The target is a Mop domain-containing protein from the Terrabacteria group.

Target sequence: MTYFRISEAARLIGVSDDTIRRWATDGLLEASIDESGRQVVSGASLAQRTLELAPPRDDDEPVRRSARNRFTGIVTAVERSGIVAQVELQCGPNRVVSLMTAEALDELGIEIGSRATAIVKATTVIIETAR

Starting binder sequence: SGHVIFVFLGPPTLQQMVDEMKEMTEEMVANRGEYSDKEIRENIILLEYVRDRARKAGNTDVVNTAEESIAMLKALLQ

Structure prediction before any mutation:
């Protein structure tokens, strides 16, 4: 069974250390003490908490479209090189990079500071674990 | 009416870019009637961008993949 220290859990979930501690205190996470005397939280309880916090799925969205990865964030860079453009979004901890023609950039009306959603096709997924 | 846009999680390598563009090329070849000439030309433009950068980097594998895909797409336009 996998356990994380408070700071590790906070980084994995994208919240503050104090939030993780508060959830442990409130009984929302399964907490214990490791061999070195530090508070840890179970990975399984973190997973359950993440599911509880996920936004409700939009009932109007088709199932096929909901299988795509959606990353909503803020446009942080727009770089143009001739007839090609690169757009970066910061979506929480995830940096999303897109490549398009300059004409497409202009037609989409993208600028720094815009809220945007990237939909990423996930045809191949590689899962790695830290040992 | 649509655009060809490639999206990556994190900064992509040239190899990652050309792999996605090749996959789109194969899709366009297999389903020609579902893509406009504009969309095909957008994929060509983006492939040419990657090819040119791969040439400067001496990455012949990426250059060859891009050139092969460009030739396939140009054949669709006649």
């Amino acid at each position: 069974m996998t356990y994380f220290r408070i700071s590790e859990a906070a980084r994995l979930i994208g919240v503050s250390d104090d939030t993780i501690r508060r959830w442990a205190t409130d009984g929302l996470l399964e907490a214990s003490i490791d061999e070195s005397g530090r508070q840890v939280v179970s990975g399984a309880s973190l997973a359950q908490r993440t599911l509880e916090l996920a936004p409700p799925r939009d009932d109007d969205e088709p199932v096929r479209r909901s299988a795509r990865n959606r990353f909503t964030g803020i446009v942080t860079a727009v770089e143009r090189s001739g007839i090609v453009a690169q757009v970066e979004l910061q979506c929480g901890p995830n940096r999303v990079v897109s490549l398009m023609t300059a004409e497409a950039l202009d037609e989409l009306g993208i600028e720094i500071g815009s809220r945007a959603t990237a939909i990423v096709k996930a045809t191949t997924v590689i899962i790695e674990t830290a040992r | 009416s649509g655009h060809v846009i490639f999206v990556f999680l994190g900064p992509p390598t040239l190899q990652q870019m050309v792999d996605e563009m090749k996959e789109m090329t194969e899709e366009m070849v297999a389903n020609r009637g579902e893509y406009s000439d504009k969309e095909i030309r957008e994929n060509i433009i983006l492939l040419e961008y990657v090819r040119d950068r791969a040439r400067k980097a001496g990455n012949t594998d990426v250059v060859n993949t891009a050139e092969e895909s460009i030739a396939m797409l140009k054949a669709l336009l006649q």

All structures and binding effects here are model predictions, so experiments might show something different.

The first mutant changes binder proline 11 to tyrosine. Pro11 lies in a loop against the target's Arg95. Next to the starting design, this variant is predicted to bind better, and it becomes the running best. Tyr11 hydrogen-bonds to target Glu88 and Arg95 and rests against both and Val97. The gain may come from these contacts or from freeing the backbone of proline's rigid ring.

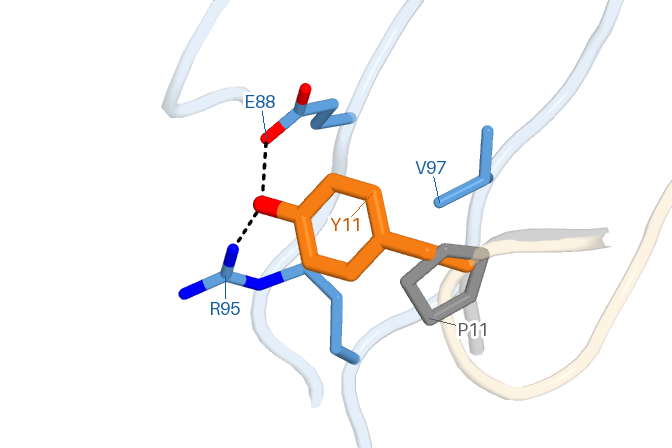
Proline 11 to tyrosine, with the old side chain gray, the new one orange, and target Glu88, Arg95 and Val97 blue. Dashes in these pictures mark polar contacts in a single prediction; a bond that most other predictions lack is treated as absent in the text.

Next comes phenylalanine 6 to tryptophan. Phe6, in the binder's strand, pairs backbone to backbone with target Leu99. With tryptophan, the modelled binder holds the target far less firmly, and the mutation is dropped. No reliable bound arrangement emerges, perhaps because the larger ring cannot fit without disturbing the strand.

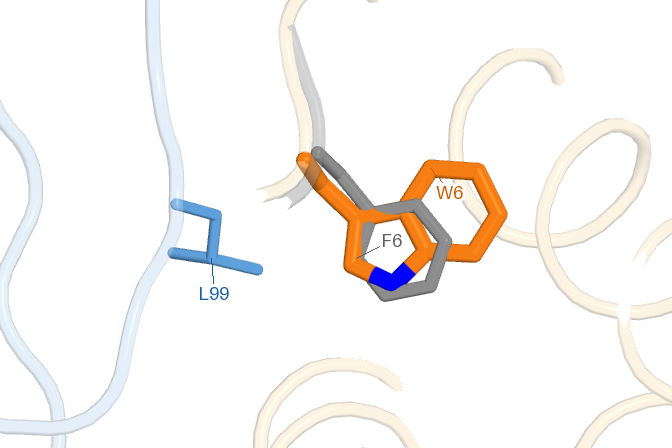
Phenylalanine 6 to tryptophan, shown with target Leu99.

The same strand position is tried as phenylalanine 6 to leucine. The binder bearing leucine is expected to stick less well than the running best, so Phe6 stays. Leu6 keeps the pairing, leans on target Leu99 and adds a backbone hydrogen bond to Ser98, so the contacts do not explain the loss. Phenylalanine may simply be the size that best supports the strand.

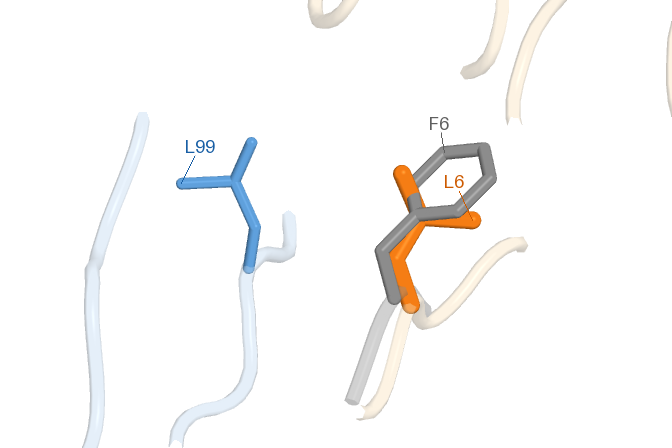
Phenylalanine 6 to leucine, beside target Leu99.

In the binder's second helix, the mutation is lysine 38 to arginine. Lys38 forms salt bridges with target Glu103 and Glu107. The predicted verdict is no real gain or loss, and lysine remains. Arg38, also positive, makes the same bridges.

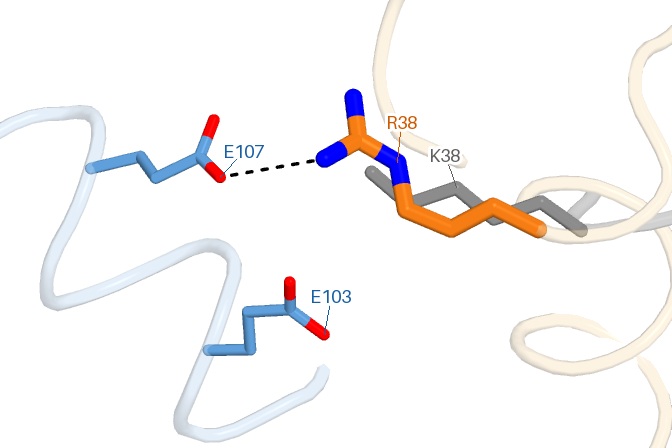
Lysine 38 to arginine, with target Glu103 and Glu107.

Back in the loop, tyrosine 11 to asparagine replaces the ring that touches target Glu88, Arg95 and Val97. This binder is expected to bind about as avidly as the running best, which keeps Tyr11. Asn11 only grazes Arg95, while binder Phe6 gains a backbone hydrogen bond to target Ser98 and binder Met17 meets target Leu99. Either these compensate, or the earlier gain owed more to removing proline than to adding tyrosine.

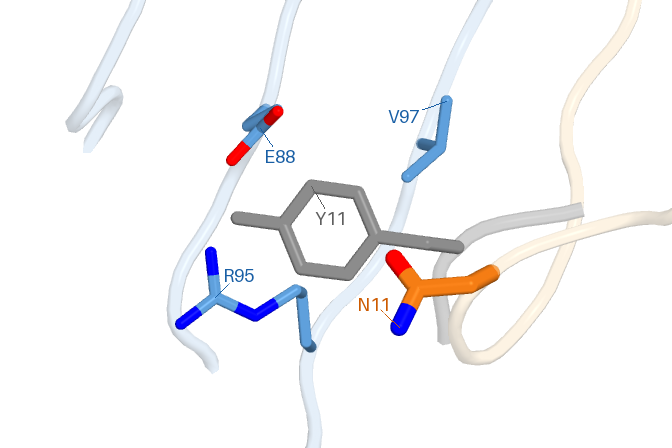
Tyrosine 11 to asparagine, with target Glu88, Arg95 and Val97.

The next mutant has leucine 46 to threonine, in the second helix. Leu46 sits against the target's Val84, Leu99 and Met100. Next to the running best, the variant is predicted to bind worse and is set aside. Thr46 still reaches Leu99 and Met100 but loses Val84. A shorter, more polar side chain probably covers this hydrophobic patch less well.

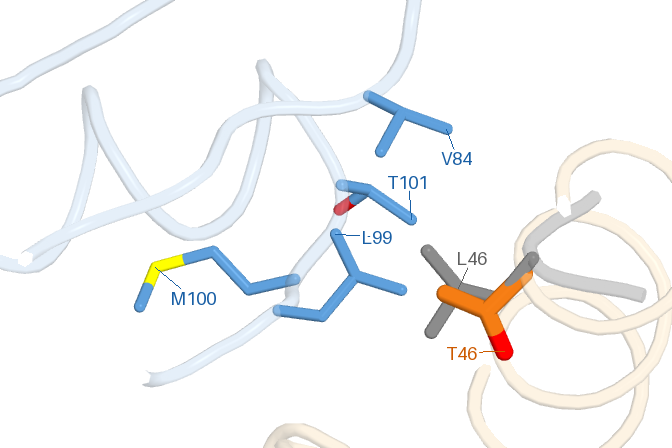
Leucine 46 to threonine, with target Val84, Leu99, Met100 and Thr101.

Two mutations come together: valine 7 to threonine and asparagine 59 to aspartate. In the strand, Val7 only brushes target Val96, Val97, Ser98, Ala118 and Val120, while the loop residue Asn59 has no lasting target contact. With both, the modelled binder holds the target more firmly, and both enter the running best. Thr7 hydrogen-bonds to Ser98, and Asp59 makes no stable contact. Binder Glu20 also gains a salt bridge to target Lys121 and contact with Thr124. A hydroxyl on a valine-shaped side chain plausibly suits the serine, but neither mutation is tested alone.

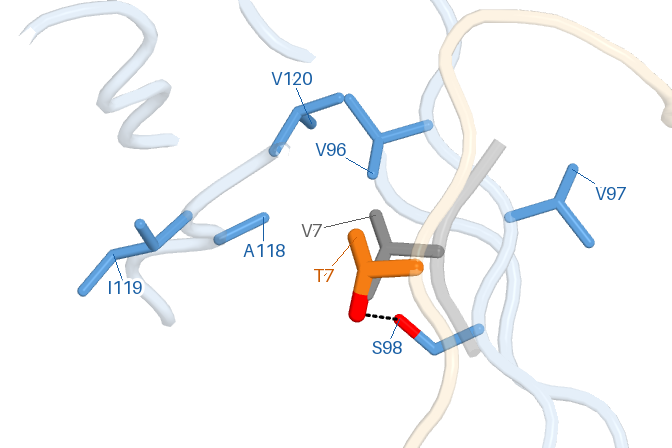
Valine 7 to threonine, with target Val96, Val97, Ser98, Ala118, Ile119 and Val120.

Glutamate 20 to lysine reverses the charge of the first-helix residue that now touches target Lys121 and Thr124. The binder bearing it is predicted to stick less well than the running best, so Glu20 stays. Lys20 finds no lasting partner, and binder Glu23 loses its own bridge to Lys121, though binder Thr7 gains contact with target Val120. Repulsion between the lysines may contribute.

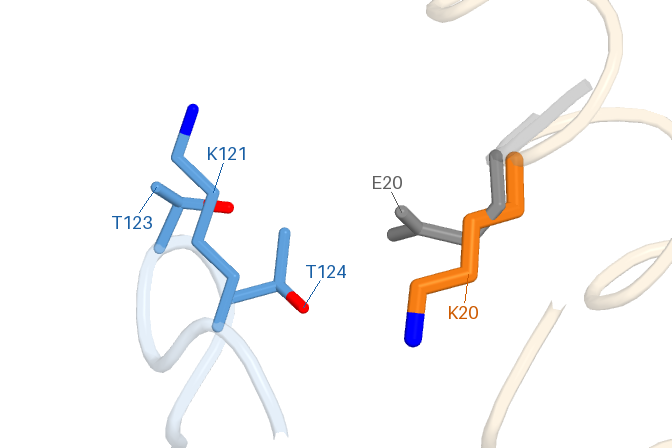
Glutamate 20 to lysine, near target Lys121, Thr123 and Thr124.

Another mutant combines leucine 9 to lysine with glutamate 20 to tyrosine. Leu9, in the strand, rests on target Phe71, and Glu20 bridges to target Lys121. The prediction is far weaker binding, and the pair is dropped. The complex has no dependable structure. A charge against a hydrophobic ring and a bulky replacement for the glutamate could each hurt, and their effects cannot be separated.

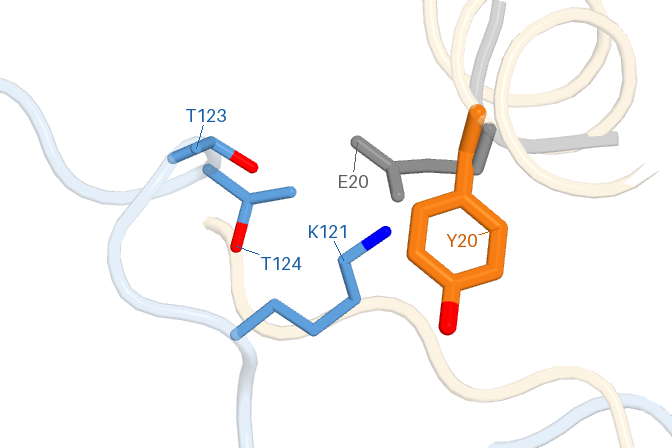
Glutamate 20 to tyrosine, laid onto the earlier design's pose, with target Lys121, Thr123 and Thr124.

Glutamate 23 to methionine is paired with lysine 38 to histidine. Glu23, in the first helix, forms a salt bridge with target Lys121, and Lys38 with target Glu103 and Glu107. This binder should, by prediction, bind about as avidly as the running best, and neither mutation is kept. Met23 just skims target Thr123, His38 hydrogen-bonds to Glu103, and binder Glu42 gains a hydrogen bond to target Thr101. Binder Glu20 also loses its bridge to Lys121, suggesting that these salt bridges are dispensable.

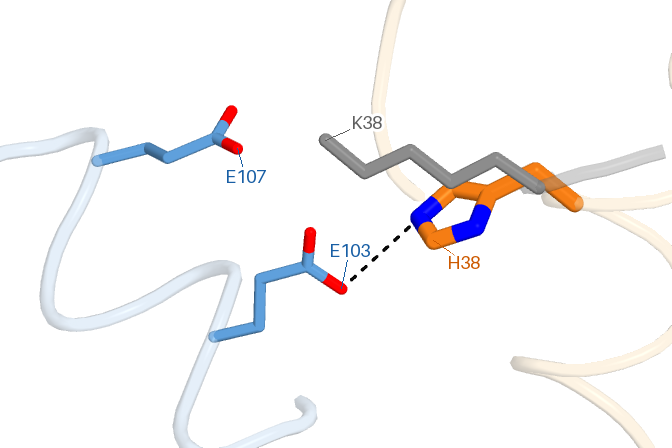
Lysine 38 to histidine, with target Glu103 and Glu107.

Glutamate 20 to aspartate shortens the acid that contacts target Lys121 and Thr124. Next to the running best, this variant is computed to bind far worse and is discarded. No trustworthy pose is found. Charge cannot explain this, since lysine here costs less. Aspartate's poor fit to helices may matter, but the cause is unresolved.

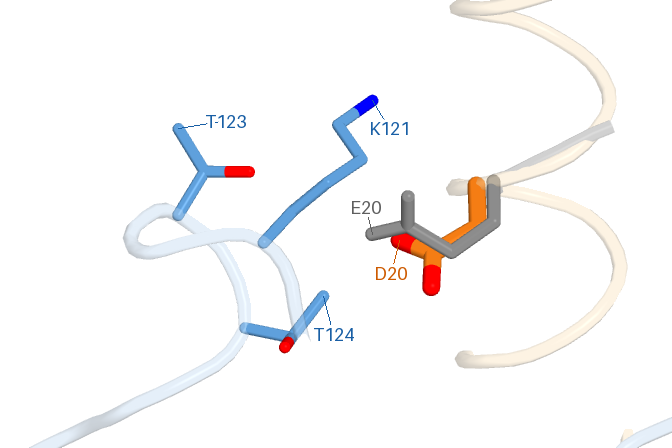
Glutamate 20 to aspartate, laid onto the earlier design's pose, with target Lys121, Thr123 and Thr124.

Just before the binder's strand, the mutation is isoleucine 5 to phenylalanine. Ile5 lies against target Met100. With phenylalanine, the binder is predicted to hold the target more firmly, making this the running best. Phe5 keeps Met100 and reaches Ala104 and Leu108 on a target helix, probably filling a hydrophobic space that isoleucine leaves open. Binder His3, Thr7 and Glu42 gain contacts with target Glu103, Ser98 and Thr101 respectively, while binder Glu20 and Leu46 lose touch with target Thr124 and Leu99.

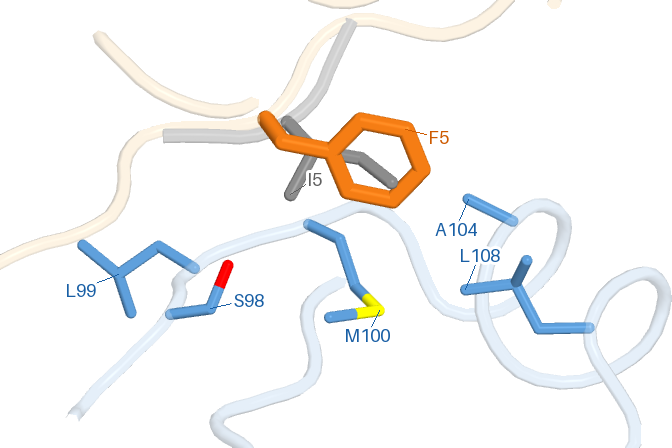
Isoleucine 5 to phenylalanine, with target Ser98, Leu99, Met100, Ala104 and Leu108.

In the same loop comes histidine 3 to tyrosine. His3 lies along target Glu103, Ala104 and Glu107, hydrogen-bonding to Glu107. The binder bearing tyrosine is expected to stick about as well as the running best, so His3 remains. Tyr3 covers the same residues and bonds to Glu103 instead. Either polar ring seems to serve.

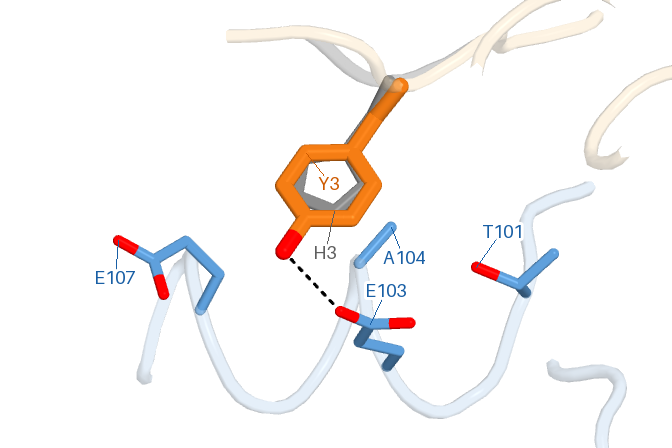
Histidine 3 to tyrosine, with target Thr101, Glu103, Ala104 and Glu107.

Lysine 38 to aspartate puts an acid where the binder bridges to target Glu103 and Glu107. The computed result is neither a clear gain nor a loss, and it is not adopted. Asp38 makes no persistent contact. The bridges apparently add little, perhaps because water competes for these charges.

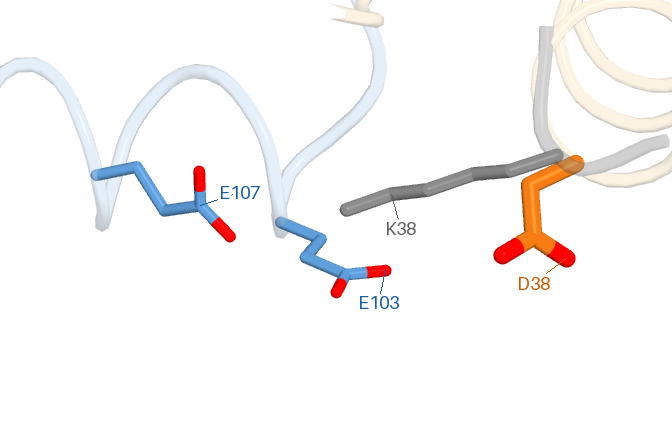
Lysine 38 to aspartate, near target Glu103 and Glu107.

Lysine 38 to histidine now replaces the same bridging residue on its own. This binder is predicted to bind about as avidly as the running best, which retains lysine. His38 hydrogen-bonds to target Glu103, and the position again looks indifferent to charge.

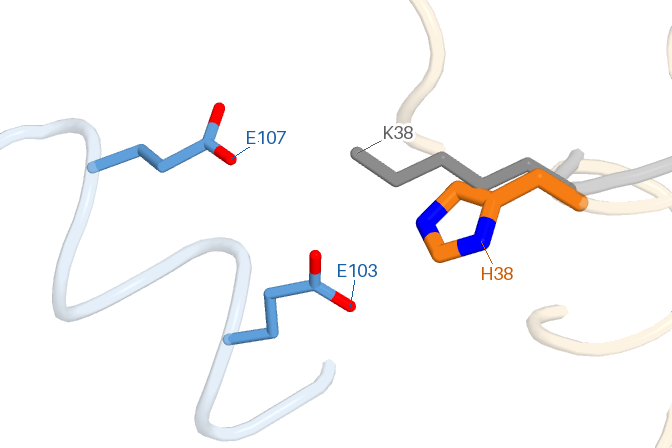
Lysine 38 to histidine, beside target Glu103 and Glu107.

Histidine 3 to tyrosine returns alongside leucine 9 to alanine. His3 touches target Glu103, Ala104 and Glu107, and Leu9 now rests on target Phe71 and Val120. Next to the running best, the variant is predicted to bind far worse and is dropped. Tyr3 keeps its neighbors but makes no hydrogen bond, and Ala9 merely grazes target Arg95. Other contacts shift, with binder Met17 leaving target Leu99 and binder Leu46 regaining it. Since Tyr3 alone is neutral, the likely cause is losing the leucine that covers Phe71 and Val120.

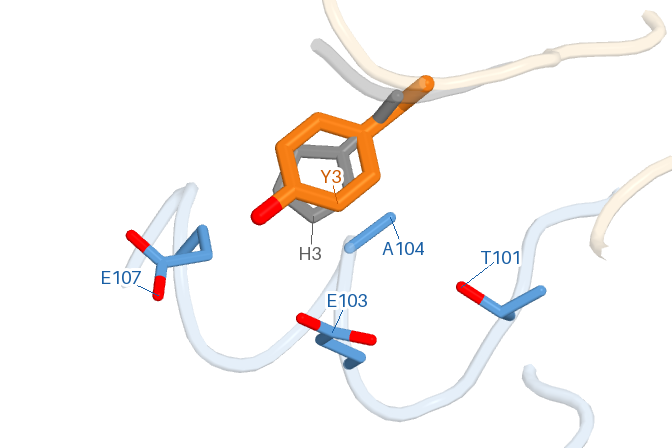
Histidine 3 to tyrosine, shown with target Thr101, Glu103, Ala104 and Glu107.

The best design overall carries isoleucine 5 to phenylalanine, valine 7 to threonine, proline 11 to tyrosine and asparagine 59 to aspartate. It is predicted to bind far better than the start, with a confidently modelled interface.

Final binder sequence: SGHVFFTFLGYPTLQQMVDEMKEMTEEMVANRGEYSDKEIRENIILLEYVRDRARKAGDTDVVNTAEESIAMLKALLQ

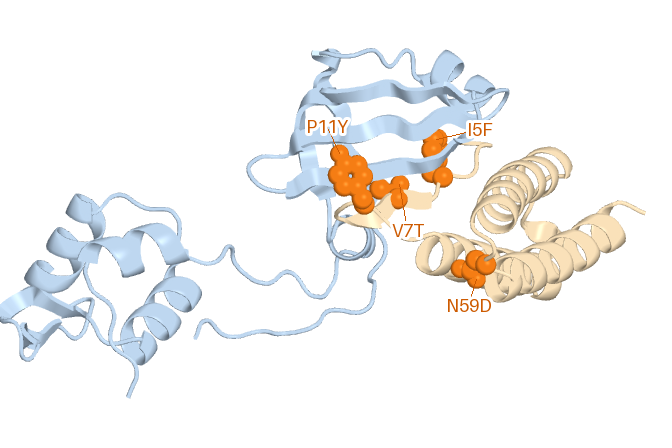
The whole final complex, with the target pale blue, the binder pale orange and the side chains that differ from the start as orange spheres.

For this target, the predictions favor a binder whose Phe6, Phe8 and Gly10 pair their backbones with target Leu99, Val97 and Arg95, flanked by well-fitted hydrophobic side chains. They favor phenylalanine at binder position 5 for target Met100, Ala104 and Leu108, leucine at 9 for Phe71 and Val120, and leucine at 46 for Val84 and Met100. Binder Ile45 and Tyr49 extend that cover over target Ile83 and Val84, though neither is varied. Threonine at 7 appears to suit target Ser98, with the caveat that it arrives together with Asp59. Position 11 does as well with asparagine as with tyrosine, position 3 accepts either histidine or tyrosine, and position 38 tolerates either charge.

The predictions argue against tryptophan or leucine at binder position 6, proline at 11, threonine at 46 and, judging from paired mutations, a small or charged residue at 9. They also favor keeping Glu20, since every mutant that replaces it fares worse, even though its salt bridge does not appear essential.